The starting design is a 117-residue nanobody that sits against a helical face of 4a-hydroxytetrahydrobiopterin dehydratase from Betaproteobacteria.

Target sequence: MAEFSGEWSVQKRPPRLARRYEFASYGATRGFLDDLAALSEQLGCYPDLNFARTHVNVSLGMNGEEPGTMERDFAMAADAIATRHAS

Starting nanobody: QVQLVESGGGLVQAGGSLRLSCAASGIVSSILLMAWYRQDPGKQRALVARIMFSGTISYDDSVKGRFTISRDNAKNTVHLQMNSLKPEDTAVYYCNAFDLDTLVSYWGQGTQVTVSS

This is the structural model for those sequences.
Amino acid sequence: MAEFSGEWSVQKRPPRLARRYEFASYGATRGFLDDLAALSEQLGCYPDLNFARTHVNVSLGMNGEEPGTMERDFAMAADAIATRHAS
Amino acid sequence: QVQLVESGGGLVQAGGSLRLSCAASGIVSSILLMAWYRQDPGKQRALVARIMFSGTISYDDSVKGRFTISRDNAKNTVHLQMNSLKPEDTAVYYCNAFDLDTLVSYWGQGTQVTVSS
């Protein structure tokens, strides 16, 4: 399973791992959000979300200056899910 | 579709050990995690141990230091080494796999673990 995309940014103050996803339609955006909710419930990992009709900003708090294993696993899975909705 | 086959349950004296095994077959390329759950009569299944494809491991507090989960990704097999068993560990144990493509959990049929005093 591949590592998460370089489009994720590592922020230091406060420490967060964040990415913006863009979709071709409201339906794709909604589908991504629904799937992300299922992923969150499965992993017990709940990002902050900011979204509109065709984009989702995903932000994960980190306990240190680098992403931990759970943040990395979530980001990798989210990227895979987003790929399935990418048109 | 994923099929899970469990083995290794049984009857053991308190303080003893058992090793549970679960092999996944079928379309297994998108399994994100495998886990062991336990079910007590009249209750919902509760997570005992989980291992992510990445190697990240989580344990319920009641089994830390006594149970060890391990995985062979090449064979899509997960194991639960259960040491220092106590009567309260008596339950049906279920193997679980979560598929990232379908976002569906798959379950084995369960294996009984009984720990006698």
């Amino acid at each position: 399973m591949a590592e998460f995309s370089g489009e994720w940014s590592v922020q230091k103050r406060p420490p967060r791992l964040a990415r913006r996803y863009e979709f071709a339609s409201y339906g794709a955006t909604r589908g991504f959000l629904d799937d992300l909710a299922a992923l969150s419930e499965q992993l017990g990992c709940y990002p902050d979300l900011n979204f509109a009709r065709t984009h989702v900003n995903v932000s994960l708090g980190m306990n240190g200056e680098e992403p931990g294993t759970m943040e990395r696993d979530f980001a990798m899975a989210a990227d895979a899910i987003a790929t399935r909705h990418a048109s | 579709q994923v099929q899970l086959v469990e083995s290794g349950g049984g009857l053991v004296q308190a303080g003893g050990s058992l090793r549970l095994s679960c092999a996944a077959s079928g379309i297994v390329s998108s399994i994100l995690l495998m886990a062991w759950y336990r079910q007590d009569p009249g209750k919902q299944r509760a997570l005992v141990a989980r291992i992510m494809f990445s190697g990240t491991i989580s344990y319920d507090d009641s089994v830390k230091g006594r149970f060890t989960i391990s995985r062979d990704n090449a064979k899509n097999t997960v194991h639960l080494q259960m040491n220092s068993l106590k009567p309260e560990d008596t339950a049906v144990y279920y193997c679980n796999a979560f598929d990232l493509d379908t976002l569906v959990s798959y379950w084995g049929q369960g294996t009984q673990v009984t720990v006698s005093s």

Residues are numbered sequentially along each chain, not by an antibody scheme. All structures and binding outcomes here are computed predictions, not measurements.

All three binding loops reach the target. In CDR1, Leu32 and Leu33 rest on the target's Ala77 and Gln42. In CDR2, Ser54 and Thr56 hydrogen-bond to target Asp73. In CDR3, Leu100 lies against target Ala77 and Ile81, while Asp101 forms a salt bridge with target Arg84. Every mutation below is in the nanobody, and each mutant is compared with the working design, the best one so far.

## Position 56

Problem: What happens when CDR2 loses a methyl group through Thr56 to Ser?

Solution: Predicted binding is about the same, so threonine stays. Serine keeps the hydrogen bond to target Asp73. Its lost contact with target Thr69 appears to matter little.

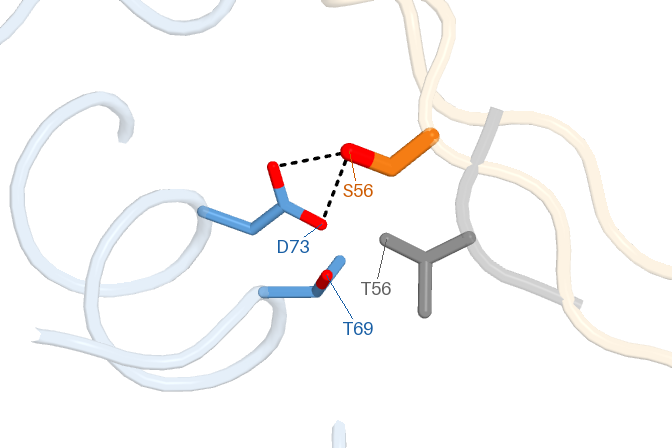
Thr56 to Ser near target Thr69 and Asp73, with the old side chain gray, the new one orange and target residues blue. Here and below, any dashes link polar atoms that lie close in one sampled model; the text goes by what most predictions agree on, which may be fewer bonds.

## Positions 28 and 103

Problem: How does a mutant with Val28 to Thr and Leu103 to Met fare?

Solution: It is predicted to bind more tightly and becomes the working design. In CDR3, Leu103 touched only target Asp35, whereas the longer, flexible methionine also reaches hydrophobic Ala38, Leu39 and Ile81. Position 28 in CDR1 makes no lasting contact either way, so methionine is the likelier cause, though neither mutation is tested alone.

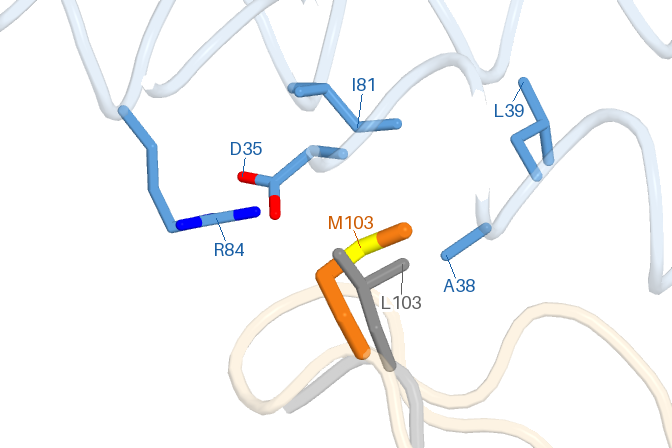
Leu103 to Met among target Asp35, Ala38, Leu39, Ile81 and Arg84.

## Positions 98 and 100

Problem: What do Phe98 to Leu and Leu100 to Thr do to CDR3?

Solution: They bring a large predicted loss. Phe98 lay against target Gln42, and Leu100 against Ala77 and Ile81. The mutant cannot be placed reliably, so its contacts are unknown, but reduced hydrophobic surface is a plausible cause.

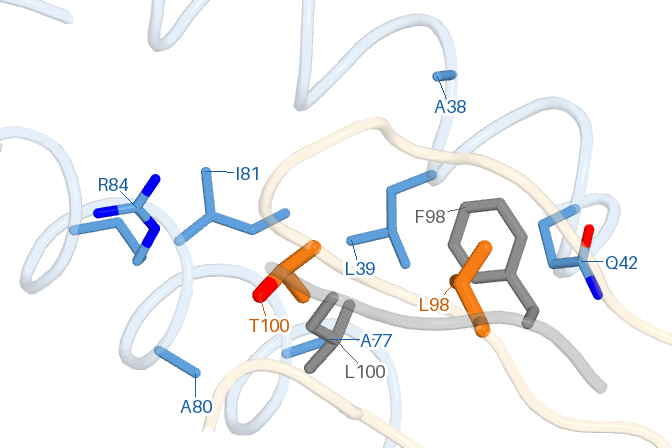
Phe98 to Leu and Leu100 to Thr, with target Gln42, Ala77, Ile81 and Arg84.

## Positions 33 and 103

Problem: What if Leu33 to Tyr accompanies Met103 to Leu?

Solution: The mutant is far less likely to bind, by the model. Tyr33 adds a hydrogen bond to target Gln42 and touches Leu43, but Leu103 lets go of target Leu39 and Ile81. The lost packing may outweigh the new bond, or tyrosine may carry its own cost.

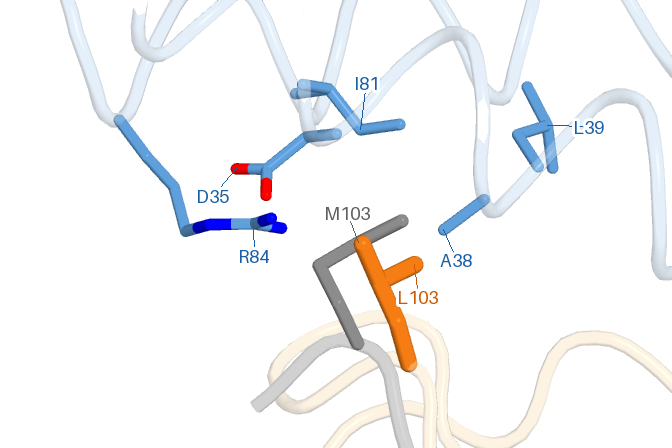
Met103 to Leu beside target Asp35, Ala38, Leu39 and Ile81.

## Positions 33 and 103 again

Problem: How about Leu33 to Phe with Met103 to Ile?

Solution: This pair is predicted to impair binding. Phe33 touches target Gln42 and Leu43, while Ile103 retains only target Asp35. A shorter, branched side chain seems unable to match methionine's reach, although the two effects cannot be separated.

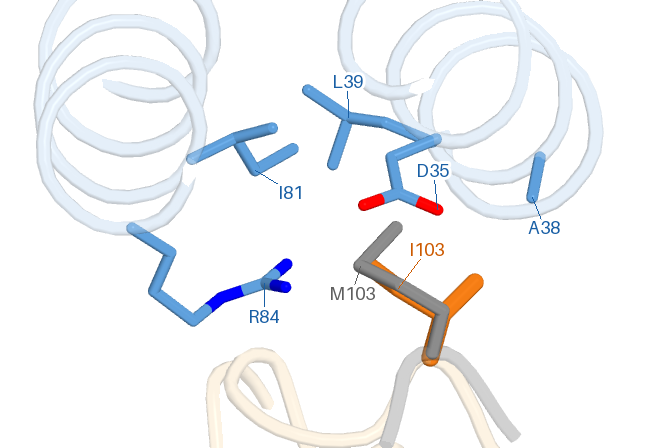
Met103 to Ile beside target Asp35, Ala38, Leu39 and Ile81.

## Positions 50 and 53

Problem: How does CDR2 respond to Arg50 to Asn and Phe53 to Leu?

Solution: The mutant is inferior by the score. Arg50 grazed target Gln42, Leu43 and Met70, and the shorter asparagine has no stable partner. Leu53 finds target Met76, where Phe53 had no consistent contact. These small changes do not clearly explain the loss.

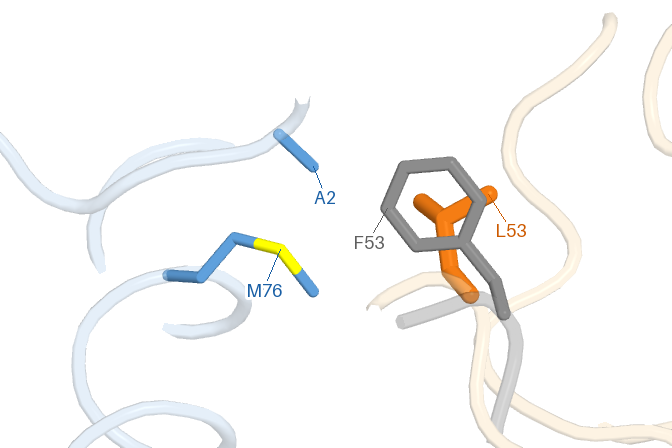
Phe53 to Leu with target Ala2 and Met76.

## Position 100

Problem: What does a negative charge do, introduced by Leu100 to Asp?

Solution: The mutant is predicted to bind much more weakly. Aspartate gains a salt bridge with target Arg84 but gives up Ala77 and Ile81, and the binder's Ser54 and Thr56 lose their hydrogen bonds to target Asp73. A charge pair is apparently a poor substitute for covering this nonpolar patch.

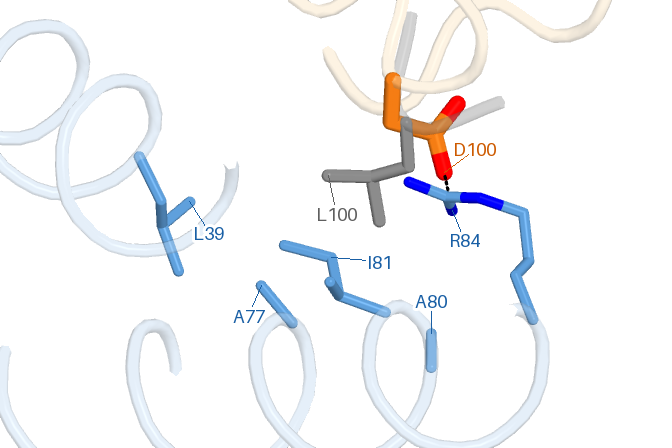
Leu100 to Asp near target Ala77, Ile81 and Arg84.

## Position 103

Problem: What comes of an aromatic ring, with Met103 to Phe?

Solution: A large predicted loss follows. No dependable binding arrangement emerges, so there are no new contacts to compare. The rigid ring may not fit where methionine threads between target Asp35, Ala38, Leu39 and Ile81.

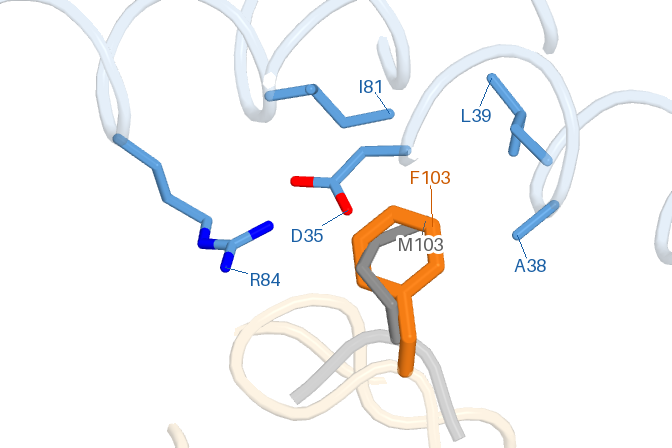
Met103 to Phe with target Asp35, Ala38, Leu39 and Ile81.

## Positions 33 and 56

Problem: What happens when Leu33 to Ile joins Thr56 to Ser?

Solution: The pair is predicted to improve binding, and both mutations enter the working design. Ile33 leaves target Gln42 and just brushes Leu43, while Ser56 still bonds to target Asp73. The binder's Asn96 gains a hydrogen bond to Gln42, and its Asp101 a backbone bond to target Arg84, though its Leu32, Met52 and Ser54 lose contacts. Serine alone was neutral earlier, which suggests that Ile33, or the combination, lets the loops settle more favorably.

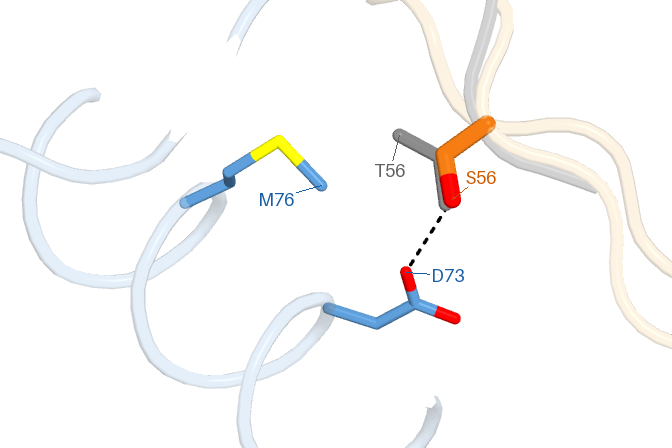
Thr56 to Ser near target Asp73 and Met76, with the old binder overlaid on the new pose.

## Positions 56 and 98

Problem: What is the effect of Ser56 to Tyr together with Phe98 to Tyr?

Solution: By the model, this mutant is much less likely to bind. Tyr56 only skims target Asp73, losing serine's hydrogen bond. Tyr98 keeps target Gln42 but drops Leu39, and the binder's Ser105 no longer hydrogen-bonds to Gln42.

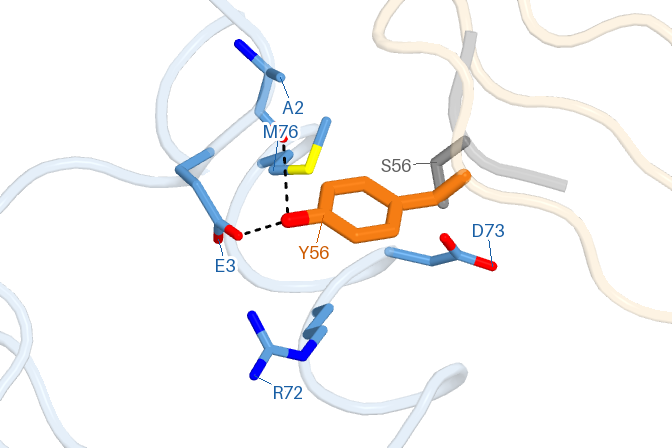
Ser56 to Tyr near target Glu3, Arg72, Asp73 and Met76.

## Position 56 on its own

Problem: What does Ser56 to Tyr do alone?

Solution: Predicted binding is essentially unchanged, and serine stays. The ring trades the bond to target Asp73 for packing against Glu3, Arg72 and Met76. This points to Tyr98 as the previous mutant's liability, perhaps because its hydroxyl fits poorly near target Gln42.

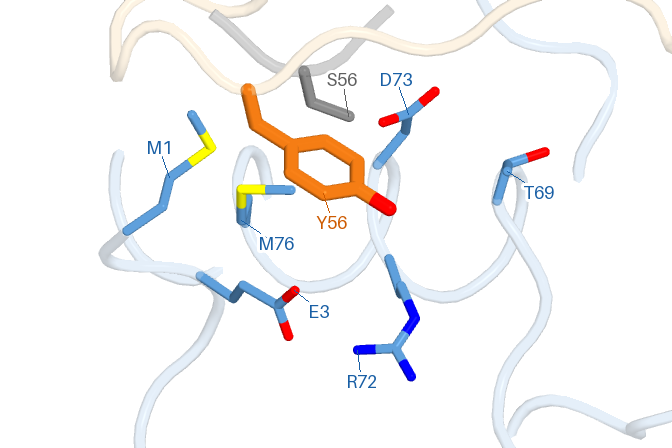
Ser56 to Tyr among target Glu3, Thr69, Arg72, Asp73 and Met76.

## Position 98

Problem: What follows from Phe98 to Ile?

Solution: It is a predicted gain, and Ile98 joins the working design. Isoleucine keeps target Gln42 but not Leu39. Backbone hydrogen bonds appear from binder Met103 to target Gln42 and from binder Ile57 to target Arg72, while the binder's Asn96 and Ser105 lose their bonds to Gln42. The compact side chain may help indirectly, by letting its neighbors reseat.

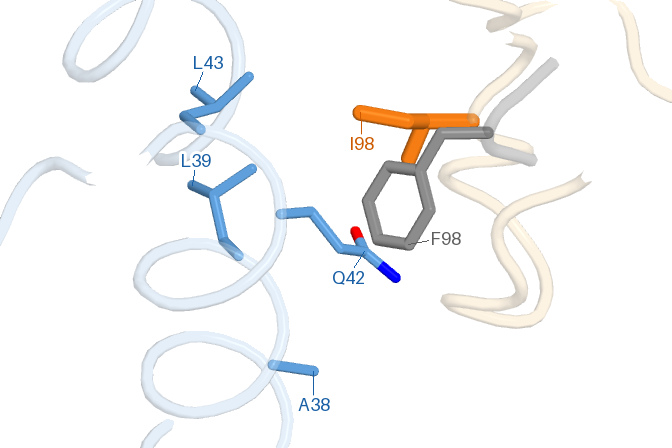
Phe98 to Ile beside target Ala38, Leu39, Gln42 and Leu43.

## Position 53

Problem: What happens when Phe53 to Gly removes a CDR2 side chain?

Solution: Binding is predicted to be much weaker. In the current working design, Phe53 covers target Met76, Ala77 and Ala80, and glycine holds none of them. The mutation probably uncovers a hydrophobic patch and may also loosen the loop.

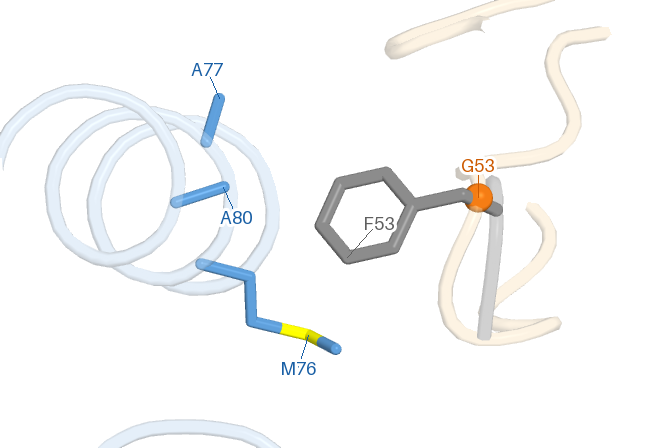
Phe53 to Gly with target Met76, Ala77 and Ala80.

## Positions 100 and 101

Problem: How does CDR3 take Leu100 to Met with Asp101 to Gly?

Solution: The mutant is far inferior by the score. Met100 lies on target Met76, Ala77 and Ala80, away from Ile81, and both positions lose their backbone bonds to target Arg84. The nanobody shifts, and the salt bridge its Arg50 had formed with target Asp73 breaks. The original pair may help hold the whole binder in register.

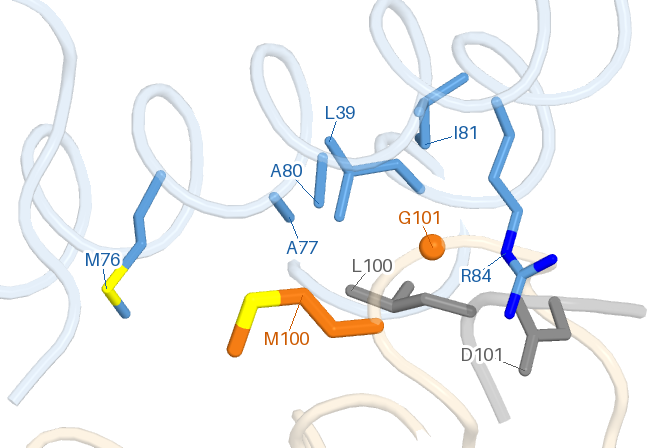
Leu100 to Met and Asp101 to Gly near target Met76, Ala77, Ala80, Ile81 and Arg84.

## Positions 101 and 104

Problem: What about Asp101 to Leu plus Val104 to Ala?

Solution: Together they are predicted to impair binding sharply. Leu101 keeps the backbone bond to target Arg84 and leans against it, while Ala104 loses valine's faint touch on target Gln42. Binder Ile57 also loses its bond to target Arg72. Removing a negative charge beside Arg84 may hurt, but the contacts do not settle the cause.

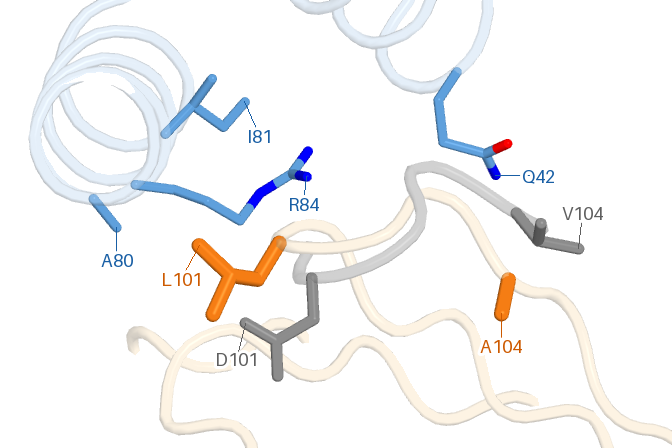
Asp101 to Leu and Val104 to Ala with target Gln42, Ala80, Ile81 and Arg84.

## Positions 101 and 103

Problem: How do Asp101 to Glu and Met103 to Ile fare together?

Solution: The result is a large predicted loss. Glu101 preserves the charge and the backbone bond to target Arg84, but Ile103 loses target Leu39 and the backbone bond to Gln42. The binder moves, and CDR2 gives up contacts with target Arg72, Asp73 and Met76. This fits a preference for methionine, though the longer glutamate could contribute.

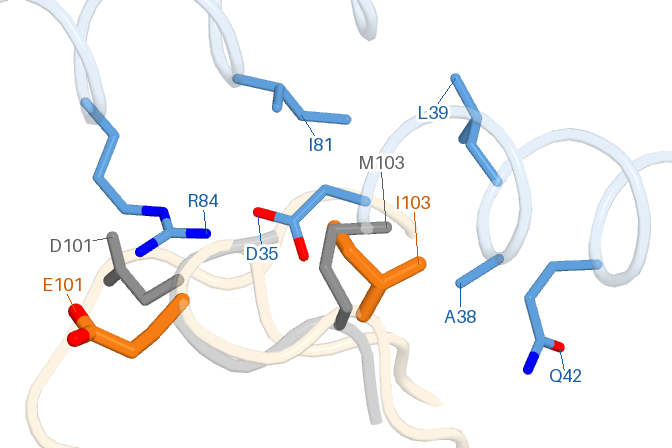
Asp101 to Glu and Met103 to Ile near target Leu39, Gln42, Ile81 and Arg84.

## What the target wants

The best design carries Val28 to Thr, Leu33 to Ile, Thr56 to Ser, Phe98 to Ile and Leu103 to Met. It is predicted to bind much more tightly than the start, with a confidently modelled interface.

Final nanobody: QVQLVESGGGLVQAGGSLRLSCAASGITSSILIMAWYRQDPGKQRALVARIMFSGSISYDDSVKGRFTISRDNAKNTVHLQMNSLKPEDTAVYYCNAIDLDTMVSYWGQGTQVTVSS

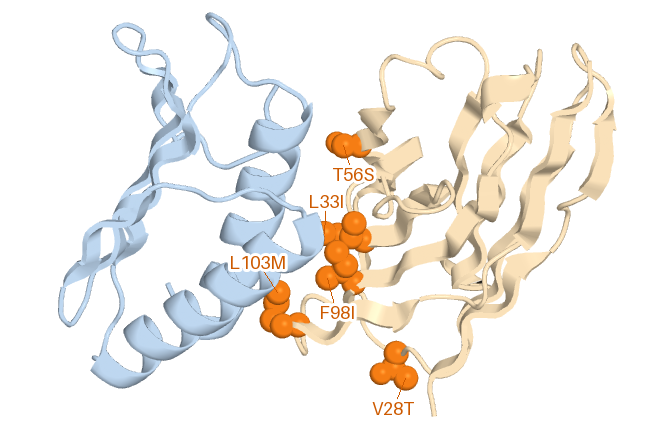
The final complex, with the target pale blue, the binder pale orange and side chains that differ from the start as orange spheres.

The predictions favor well-fitted hydrophobic side chains across the target's helices. Flexible Met103 reaches target Ala38, Leu39 and Ile81, Leu100 covers Ala77 and Ile81, and aromatic Phe53 spans Met76, Ala77 and Ala80. Beside target Gln42, position 98 does best with compact isoleucine.

Polar contacts frame this core. The binder's Arg50 and Ser58 engage target Asp73, and backbone hydrogen bonds link binder Ile57 to target Arg72 and binder Leu100 and Asp101 to target Arg84. Aspartate is the safest choice at 101, although it was only replaced in paired mutants. Position 56 is tolerant, accepting threonine, serine or tyrosine.

The predictions argue against aspartate at 100, glycine at 53, phenylalanine at 103 and tyrosine at 98, and less directly against branched side chains at 103. A new salt bridge or hydrogen bond is not expected to help much if the hydrophobic contacts of positions 100 and 103 are given up along the way.